Biochemist: A phenylalanine sits on a strand near the start of our target, a DUF2442 domain-containing protein from the Terrabacteria group, and a nanobody is modelled against it.

The target sequence is: MIPKLFQVKPLEGYRLLLEYSNGEKRILDTSYWLEKPMYQELKNVTLFNTVKISGITVMWVNGQDIAPDDLYEYSLPVAVSVII

The starting nanobody is: QVQLQESGGGLVQAGGSLRLSCAASGTISDFNITGWYRQAPGKERELVAGINNDGNTKYADSVKGRFTISRDNAKNTVYLQMNSLKPEDTAVYYCAVGNWFSGSSTDDVDYWGQGTQVTVSS

Co-folded model of the target and the binder:
Amino acid sequence: MIPKLFQVKPLEGYRLLLEYSNGEKRILDTSYWLEKPMYQELKNVTLFNTVKISGITVMWVNGQDIAPDDLYEYSLPVAVSVII
Amino acid sequence: QVQLQESGGGLVQAGGSLRLSCAASGTISDFNITGWYRQAPGKERELVAGINNDGNTKYADSVKGRFTISRDNAKNTVYLQMNSLKPEDTAVYYCAVGNWFSGSSTDDVDYWGQGTQVTVSS
């Protein structure tokens, strides 16, 4: 079962920092989506930085989102060594 | 532009309860997280609780089971119900709005209230 998404923050390089309700932090590289024609508006950094939580996933101000299963499955856990 | 006004602080004996309110002027739903930080004398400001736009909550370990964050969207108000208060809970409590709440940093908080004092006597 995928945990619920709690918060999102845009990072440099078209990445998203995600925290889930179980405390898990993950980084999604959005490059896969940005290669697709329908997502190319998100290459505008100002638009990319509008990302926010929308239900169980994220949404940008232009109405685009990422499937919630893809958000979790394509993201990578944040390395614990950064915490120290 | 968001302005935040806290209320409900005061002096209470250990084991007691207080309910803090944070009334917002402006739309807090434009941000990912609303919630509470606190700062005790000589300490850094620390996360207490957060609630996202979907109603999911996050708590500091030190307050889990004793504090409850909630939101009334019709009143544009966020609450912190504080039960079983301890002297260690003595601090100025700040309402906060932002895109990312961290236990280790306040860099991503966009707006702060002015703070309300909570004092728990032993």

How do they meet?

Structural biologist: Every structure and binding effect here is computed, and none of these binders has been made or measured. That phenylalanine is target F6, contacted by binder I33 in CDR1 and by N52 and K58 in CDR2. In CDR3, binder W100 lies across the target strands carrying Q7 to K9 and L17 to E19. Each mutant is compared with the parent sequence, meaning the best design so far.

Biochemist: What does F101→E do in CDR3?

Structural biologist: It ranks far lower. Binder F101 hydrogen-bonds through its backbone to target Q7, whereas the mutant cannot be placed reliably on the target. Glutamate has the same backbone, so I infer that losing the ring or adding a charge is the problem.

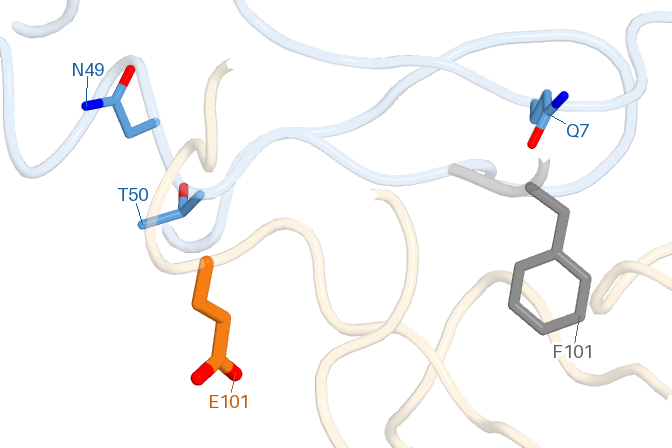
F101→E overlaid on the parent pose near target Q7, N49 and T50, with the old side chain gray, the new one orange and target residues blue. Only one of the repeated predictions is pictured each time, with dashes for its possible hydrogen bonds; the description keeps to bonds found in a majority of the models.

Biochemist: And N56→F, in CDR2?

Structural biologist: That is predicted to be neutral, so it isn't kept. Binder N56 only grazes target K4, L5 and F6, while the ring rests against F6 and S21. Elsewhere, binder D54 trades target G55 for a salt bridge with K4, and binder N32 loses target K52. The gains and losses may cancel.

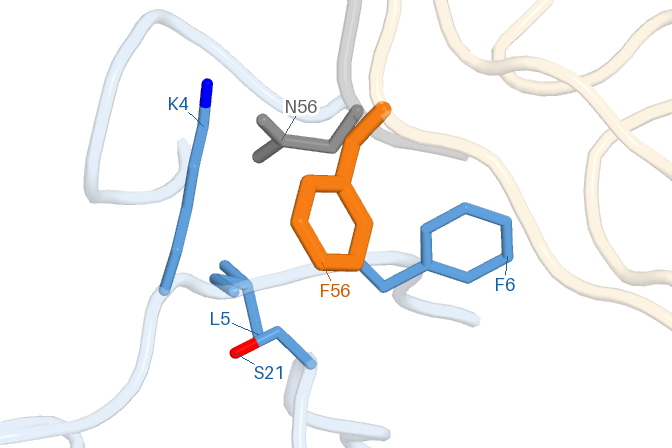
N56→F beside target K4, L5, F6 and S21.

Biochemist: What about N56→L?

Structural biologist: Leucine is predicted to strengthen binding, and it enters the parent sequence. The asparagine's glancing contacts become packing against target K4 and F6. A medium-sized hydrophobic side chain probably suits the aromatic ring and the lysine's hydrocarbon stem, without the rearrangement seen with phenylalanine.

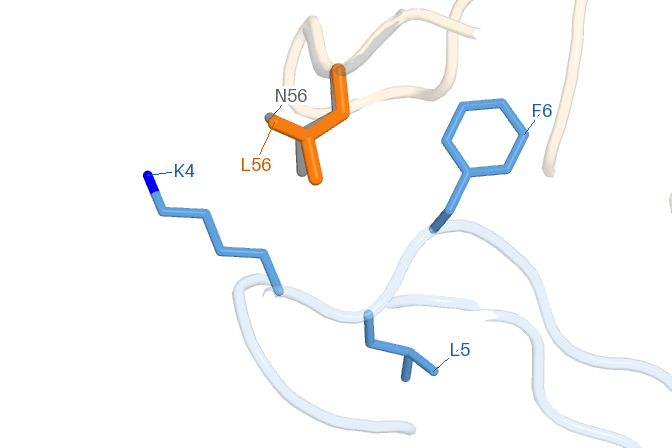
N56→L beside target K4, L5 and F6.

Biochemist: Suppose CDR2 takes G50→S + N53→V + D54→V + K58→M.

Structural biologist: The mutant ranks higher, and all four swaps carry forward. Binder S50 meets target F6, which glycine hardly reached. Binder V53 gains a steady contact with target I53, and V54 settles against target G55. Binder M58 still touches target F6 and E19, though the lysine's salt bridge to E19 is gone. Better nonpolar packing may outweigh that loss, but no single swap can take the credit.

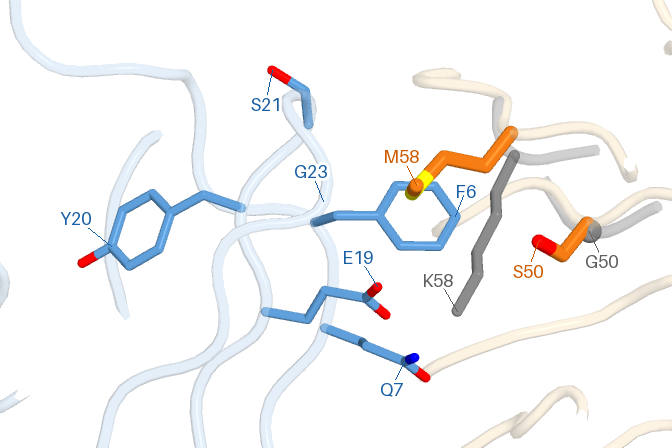
K58→M + G50→S with target F6, Q7, E19, Y20, S21 and G23.

Biochemist: How does N99→R fare in CDR3?

Structural biologist: It is predicted to be strongly deleterious. Binder N99 only brushes target Q7 and V8, yet with arginine no dependable complex emerges. Those light contacts don't explain so large an effect.

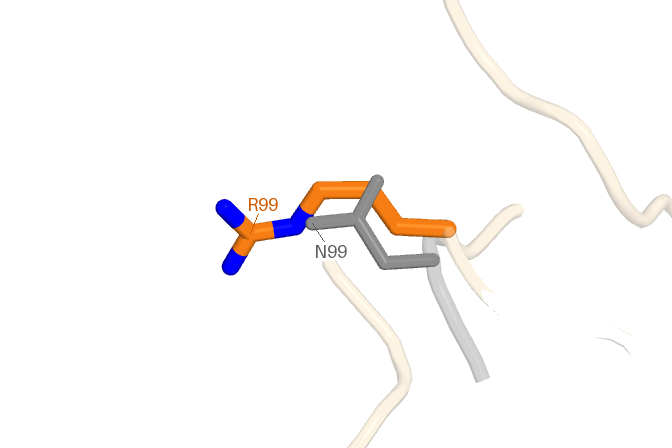
N99→R overlaid on the parent pose, with no target residue near enough to draw.

Biochemist: And next door, W100→I?

Structural biologist: That swap is predicted to weaken binding greatly. The tryptophan spans target Q7, V8, K9, L17, L18 and E19, while isoleucine reaches only Q7 and K9. Binder I33 picks up target Q7, but binder N32 loses target K52 and its hydrogen bond to the I53 backbone. The broad, flat indole seems to bridge neighboring strands in a way a short, branched side chain cannot.

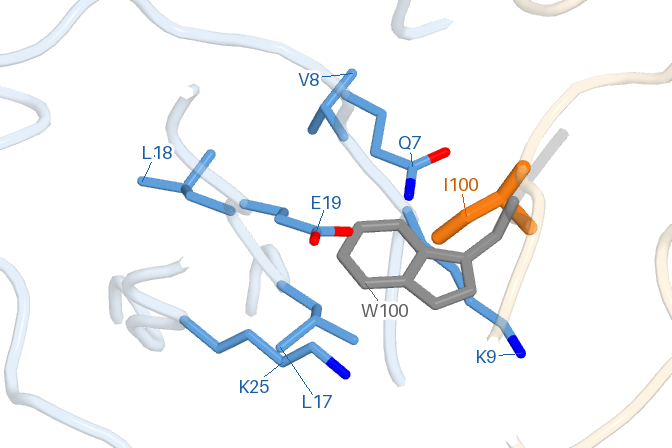
W100→I with target Q7 to K9, L17 to E19, and K25.

Biochemist: What happens with I33→D + S50→G + V54→N + L56→Q?

Structural biologist: It ranks far below the parent sequence, with no trustworthy placement. In the parent, binder I33, S50 and L56 all contact target F6, with L56 also on K4 and V54 on G55. Removing hydrophobic surface around the ring while putting a charge beside it is a plausible cause, though the swaps can't be separated.

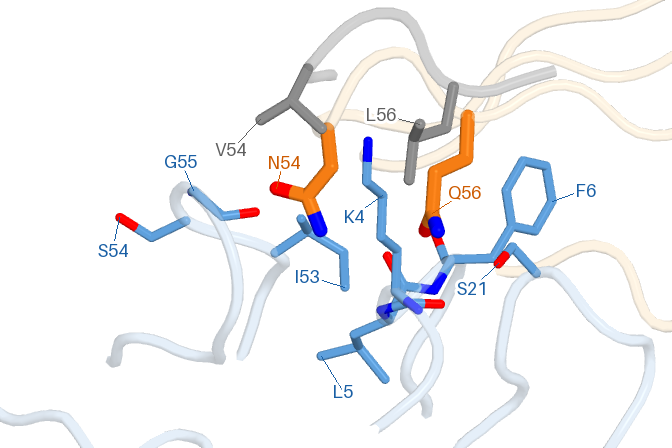
L56→Q + V54→N overlaid on the parent pose near target K4 to F6, S21, and I53 to G55.

Biochemist: And S50→G + L56→N + M58→K + G103→A?

Structural biologist: Together they are predicted to weaken binding. Binder positions 50 and 56 give up their packing against target F6, although N56 keeps K4 and hydrogen-bonds to the L5 backbone. Binder K58 regains the salt bridge to target E19, I33 gains target Q7, and position 103 makes no steady contact either way. The new polar bonds apparently don't repay the thinner cover on F6.

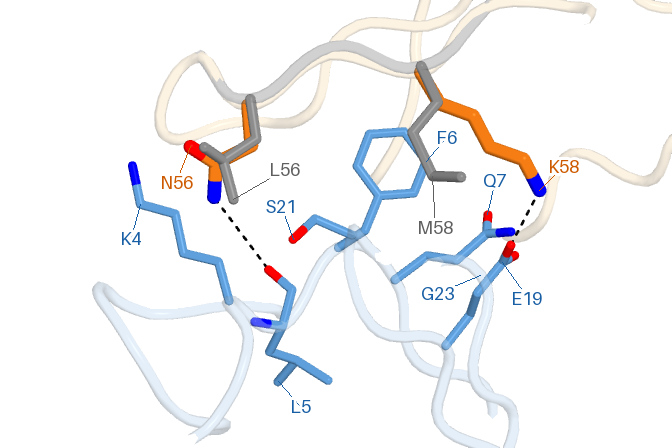
M58→K + L56→N with target K4 to Q7, E19, S21 and G23.

Biochemist: What about M58→W alone?

Structural biologist: Tryptophan there ranks much lower. Binder M58 lies against target F6 and E19, and the mutant has no convincing bound arrangement. A rigid indole may not fit where a slender, flexible chain does.

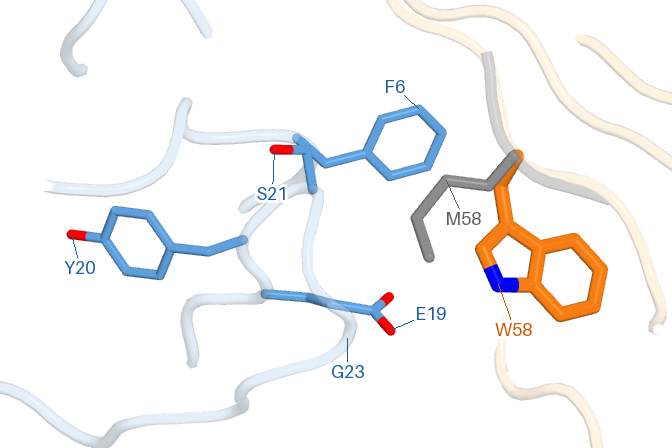
M58→W overlaid on the parent pose near target F6, E19, Y20, S21 and G23.

Biochemist: Take S29→N + D30→E + S50→M + F101→T, across all three loops.

Structural biologist: The set is predicted to be highly deleterious. Binder M50 still meets target F6, and T101 keeps the backbone bond to target Q7. Binder position 29 stays out of contact, and position 30 loses a faint touch on target K52. Binder N32 shifts from target K52 and I53 to the F6 backbone, I33 gains Q7, and D108 loses its packing against K9. These contacts don't single out a cause, though losing the F101 ring may contribute.

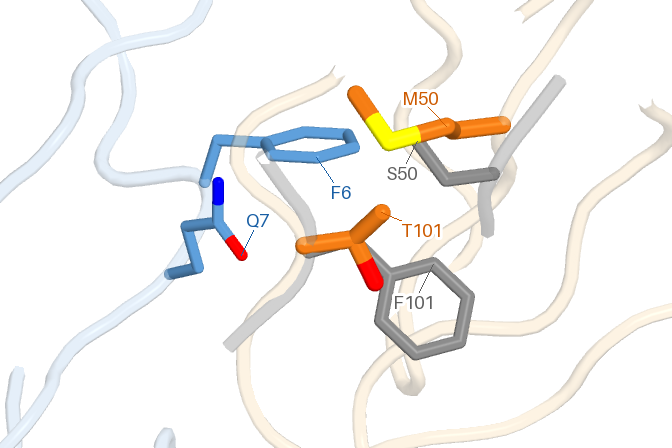
F101→T + S50→M with target F6 and Q7.

Biochemist: What does I33→F do in CDR1?

Structural biologist: It is predicted to weaken binding sharply. Binder I33 sits against target F6, but with phenylalanine the nanobody's position becomes uncertain. I suspect there is too little room for another ring.

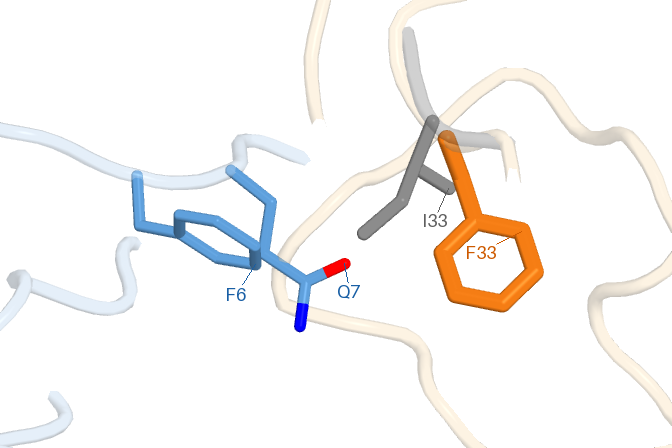
I33→F overlaid on the parent pose near target F6 and Q7.

Biochemist: And I33→V?

Structural biologist: Valine ranks about level, so the parent sequence keeps isoleucine. The smaller side chain holds on to target F6 and also touches Q7, suggesting that the position tolerates a slightly shorter aliphatic group.

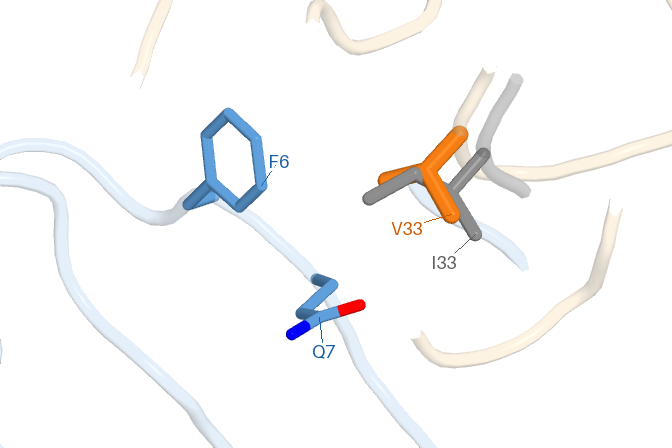
I33→V beside target F6 and Q7.

Biochemist: How about V54→N + L56→N + M58→R + W100→F?

Structural biologist: This mutant ranks lower. Binder N54 replaces packing on target G55 with a hydrogen bond to its backbone, N56 keeps target F6 but loses K4, and R58 touches F6 while forming a salt bridge with E19. Binder F100 covers target Q7 to K9 and L17 but no longer reaches L18 or E19. Reduced packing may again outweigh added polar bonds, though I can't assign that to one swap.

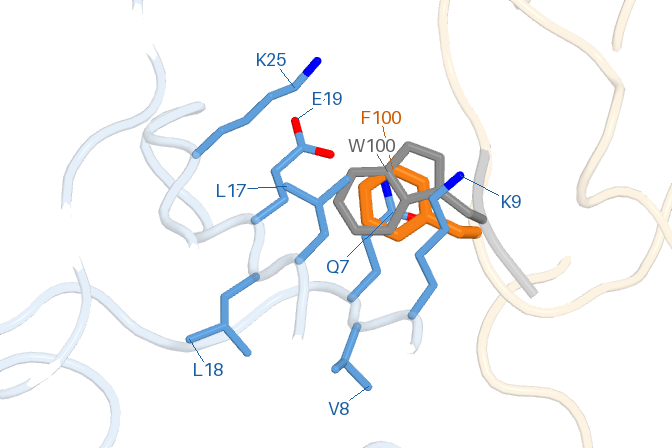
W100→F with target Q7 to K9, L17 to E19, and K25.

Biochemist: What about I33→L?

Structural biologist: It is predicted to be beneficial and joins the parent sequence. Leucine keeps target F6 and adds Q7, while binder N32 exchanges its target K52 contact and I53 backbone bond for a hydrogen bond to the F6 backbone. Valine also reaches Q7 without a gain, so that contact alone is unlikely to be the reason. Leucine branches farther from the backbone, which may let this loop fit better.

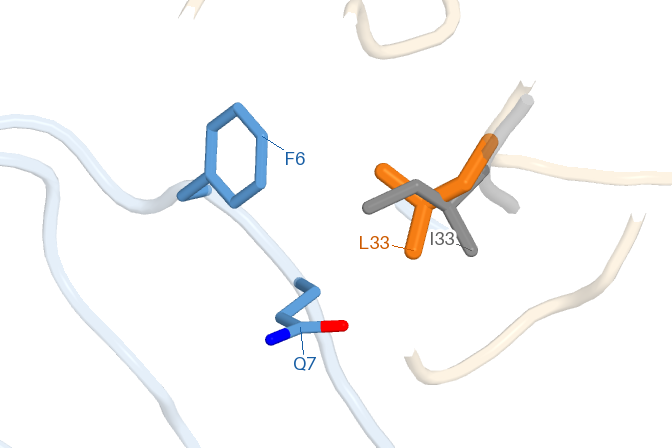
I33→L beside target F6 and Q7.

Biochemist: And F101→H?

Structural biologist: Histidine ranks far lower. The parent's backbone bond to target Q7 gives way to a complex that can't be modelled with confidence. Since mutants with glutamate or threonine here also rank far lower, the latter alongside other swaps, the hydrophobic phenyl ring may support the shape of CDR3.

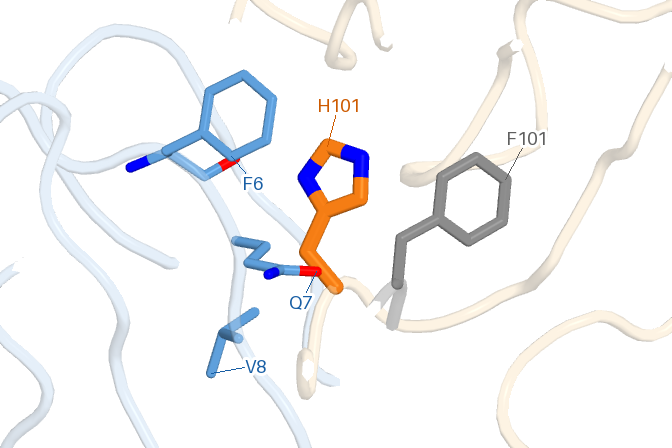
F101→H overlaid on the parent pose near target F6, Q7 and V8.

Biochemist: What does D108→E do, further along CDR3?

Structural biologist: The swap is predicted to be neutral and isn't carried forward. Both acids lie against target K9 and form a salt bridge with it, so the flexible lysine probably accommodates either length.

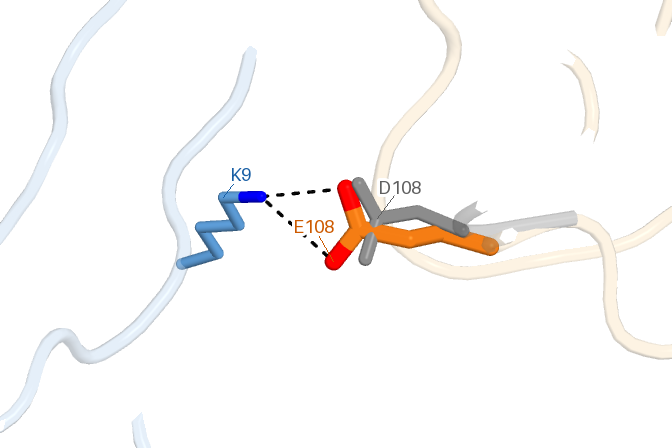
D108→E beside target K9.

Biochemist: And D30→G, in CDR1?

Structural biologist: Its rank is essentially unchanged, and aspartate stays. Binder D30 has a backbone hydrogen bond to target K52, whereas glycine makes no lasting contact. That bond seems to contribute little.

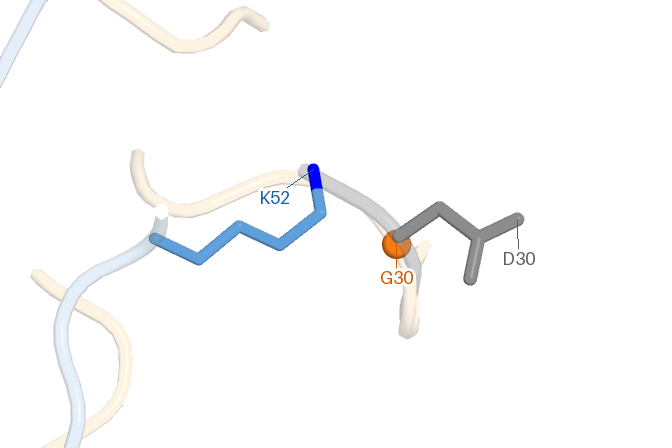
D30→G beside target K52.

Biochemist: Which design comes out best overall?

Structural biologist: The one carrying I33→L + G50→S + N53→V + D54→V + N56→L + K58→M. It ranks far higher than the start, and its interface is predicted with confidence.

Its sequence is: QVQLQESGGGLVQAGGSLRLSCAASGTISDFNLTGWYRQAPGKERELVASINVVGLTMYADSVKGRFTISRDNAKNTVYLQMNSLKPEDTAVYYCAVGNWFSGSSTDDVDYWGQGTQVTVSS

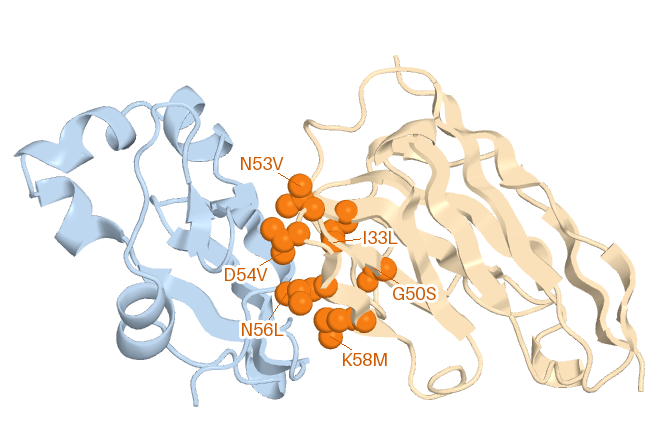
The whole final complex, with the target pale blue, the binder pale orange and side chains that differ from the start as orange spheres.

Biochemist: So what does this target want from a binder?

Structural biologist: The predictions favor surrounding target F6 with moderately sized, mostly nonpolar side chains: leucine at binder positions 33 and 56, with M58 and S50 alongside, while N32 and N52 hydrogen-bond to its backbone. Binder V53 and V54 extend the packing to target I53 and G55, though they, S50 and M58 are supported only as a group. In CDR3, the predictions favor tryptophan at 100 to span the strands, phenylalanine at 101, and either acid at 108 facing target K9.

They disfavor phenylalanine at binder position 33, tryptophan at 58, arginine at 99, a smaller side chain at 100 and polar replacements at 101. They also argue against trading the packing around target F6 for extra hydrogen bonds or a salt bridge to E19.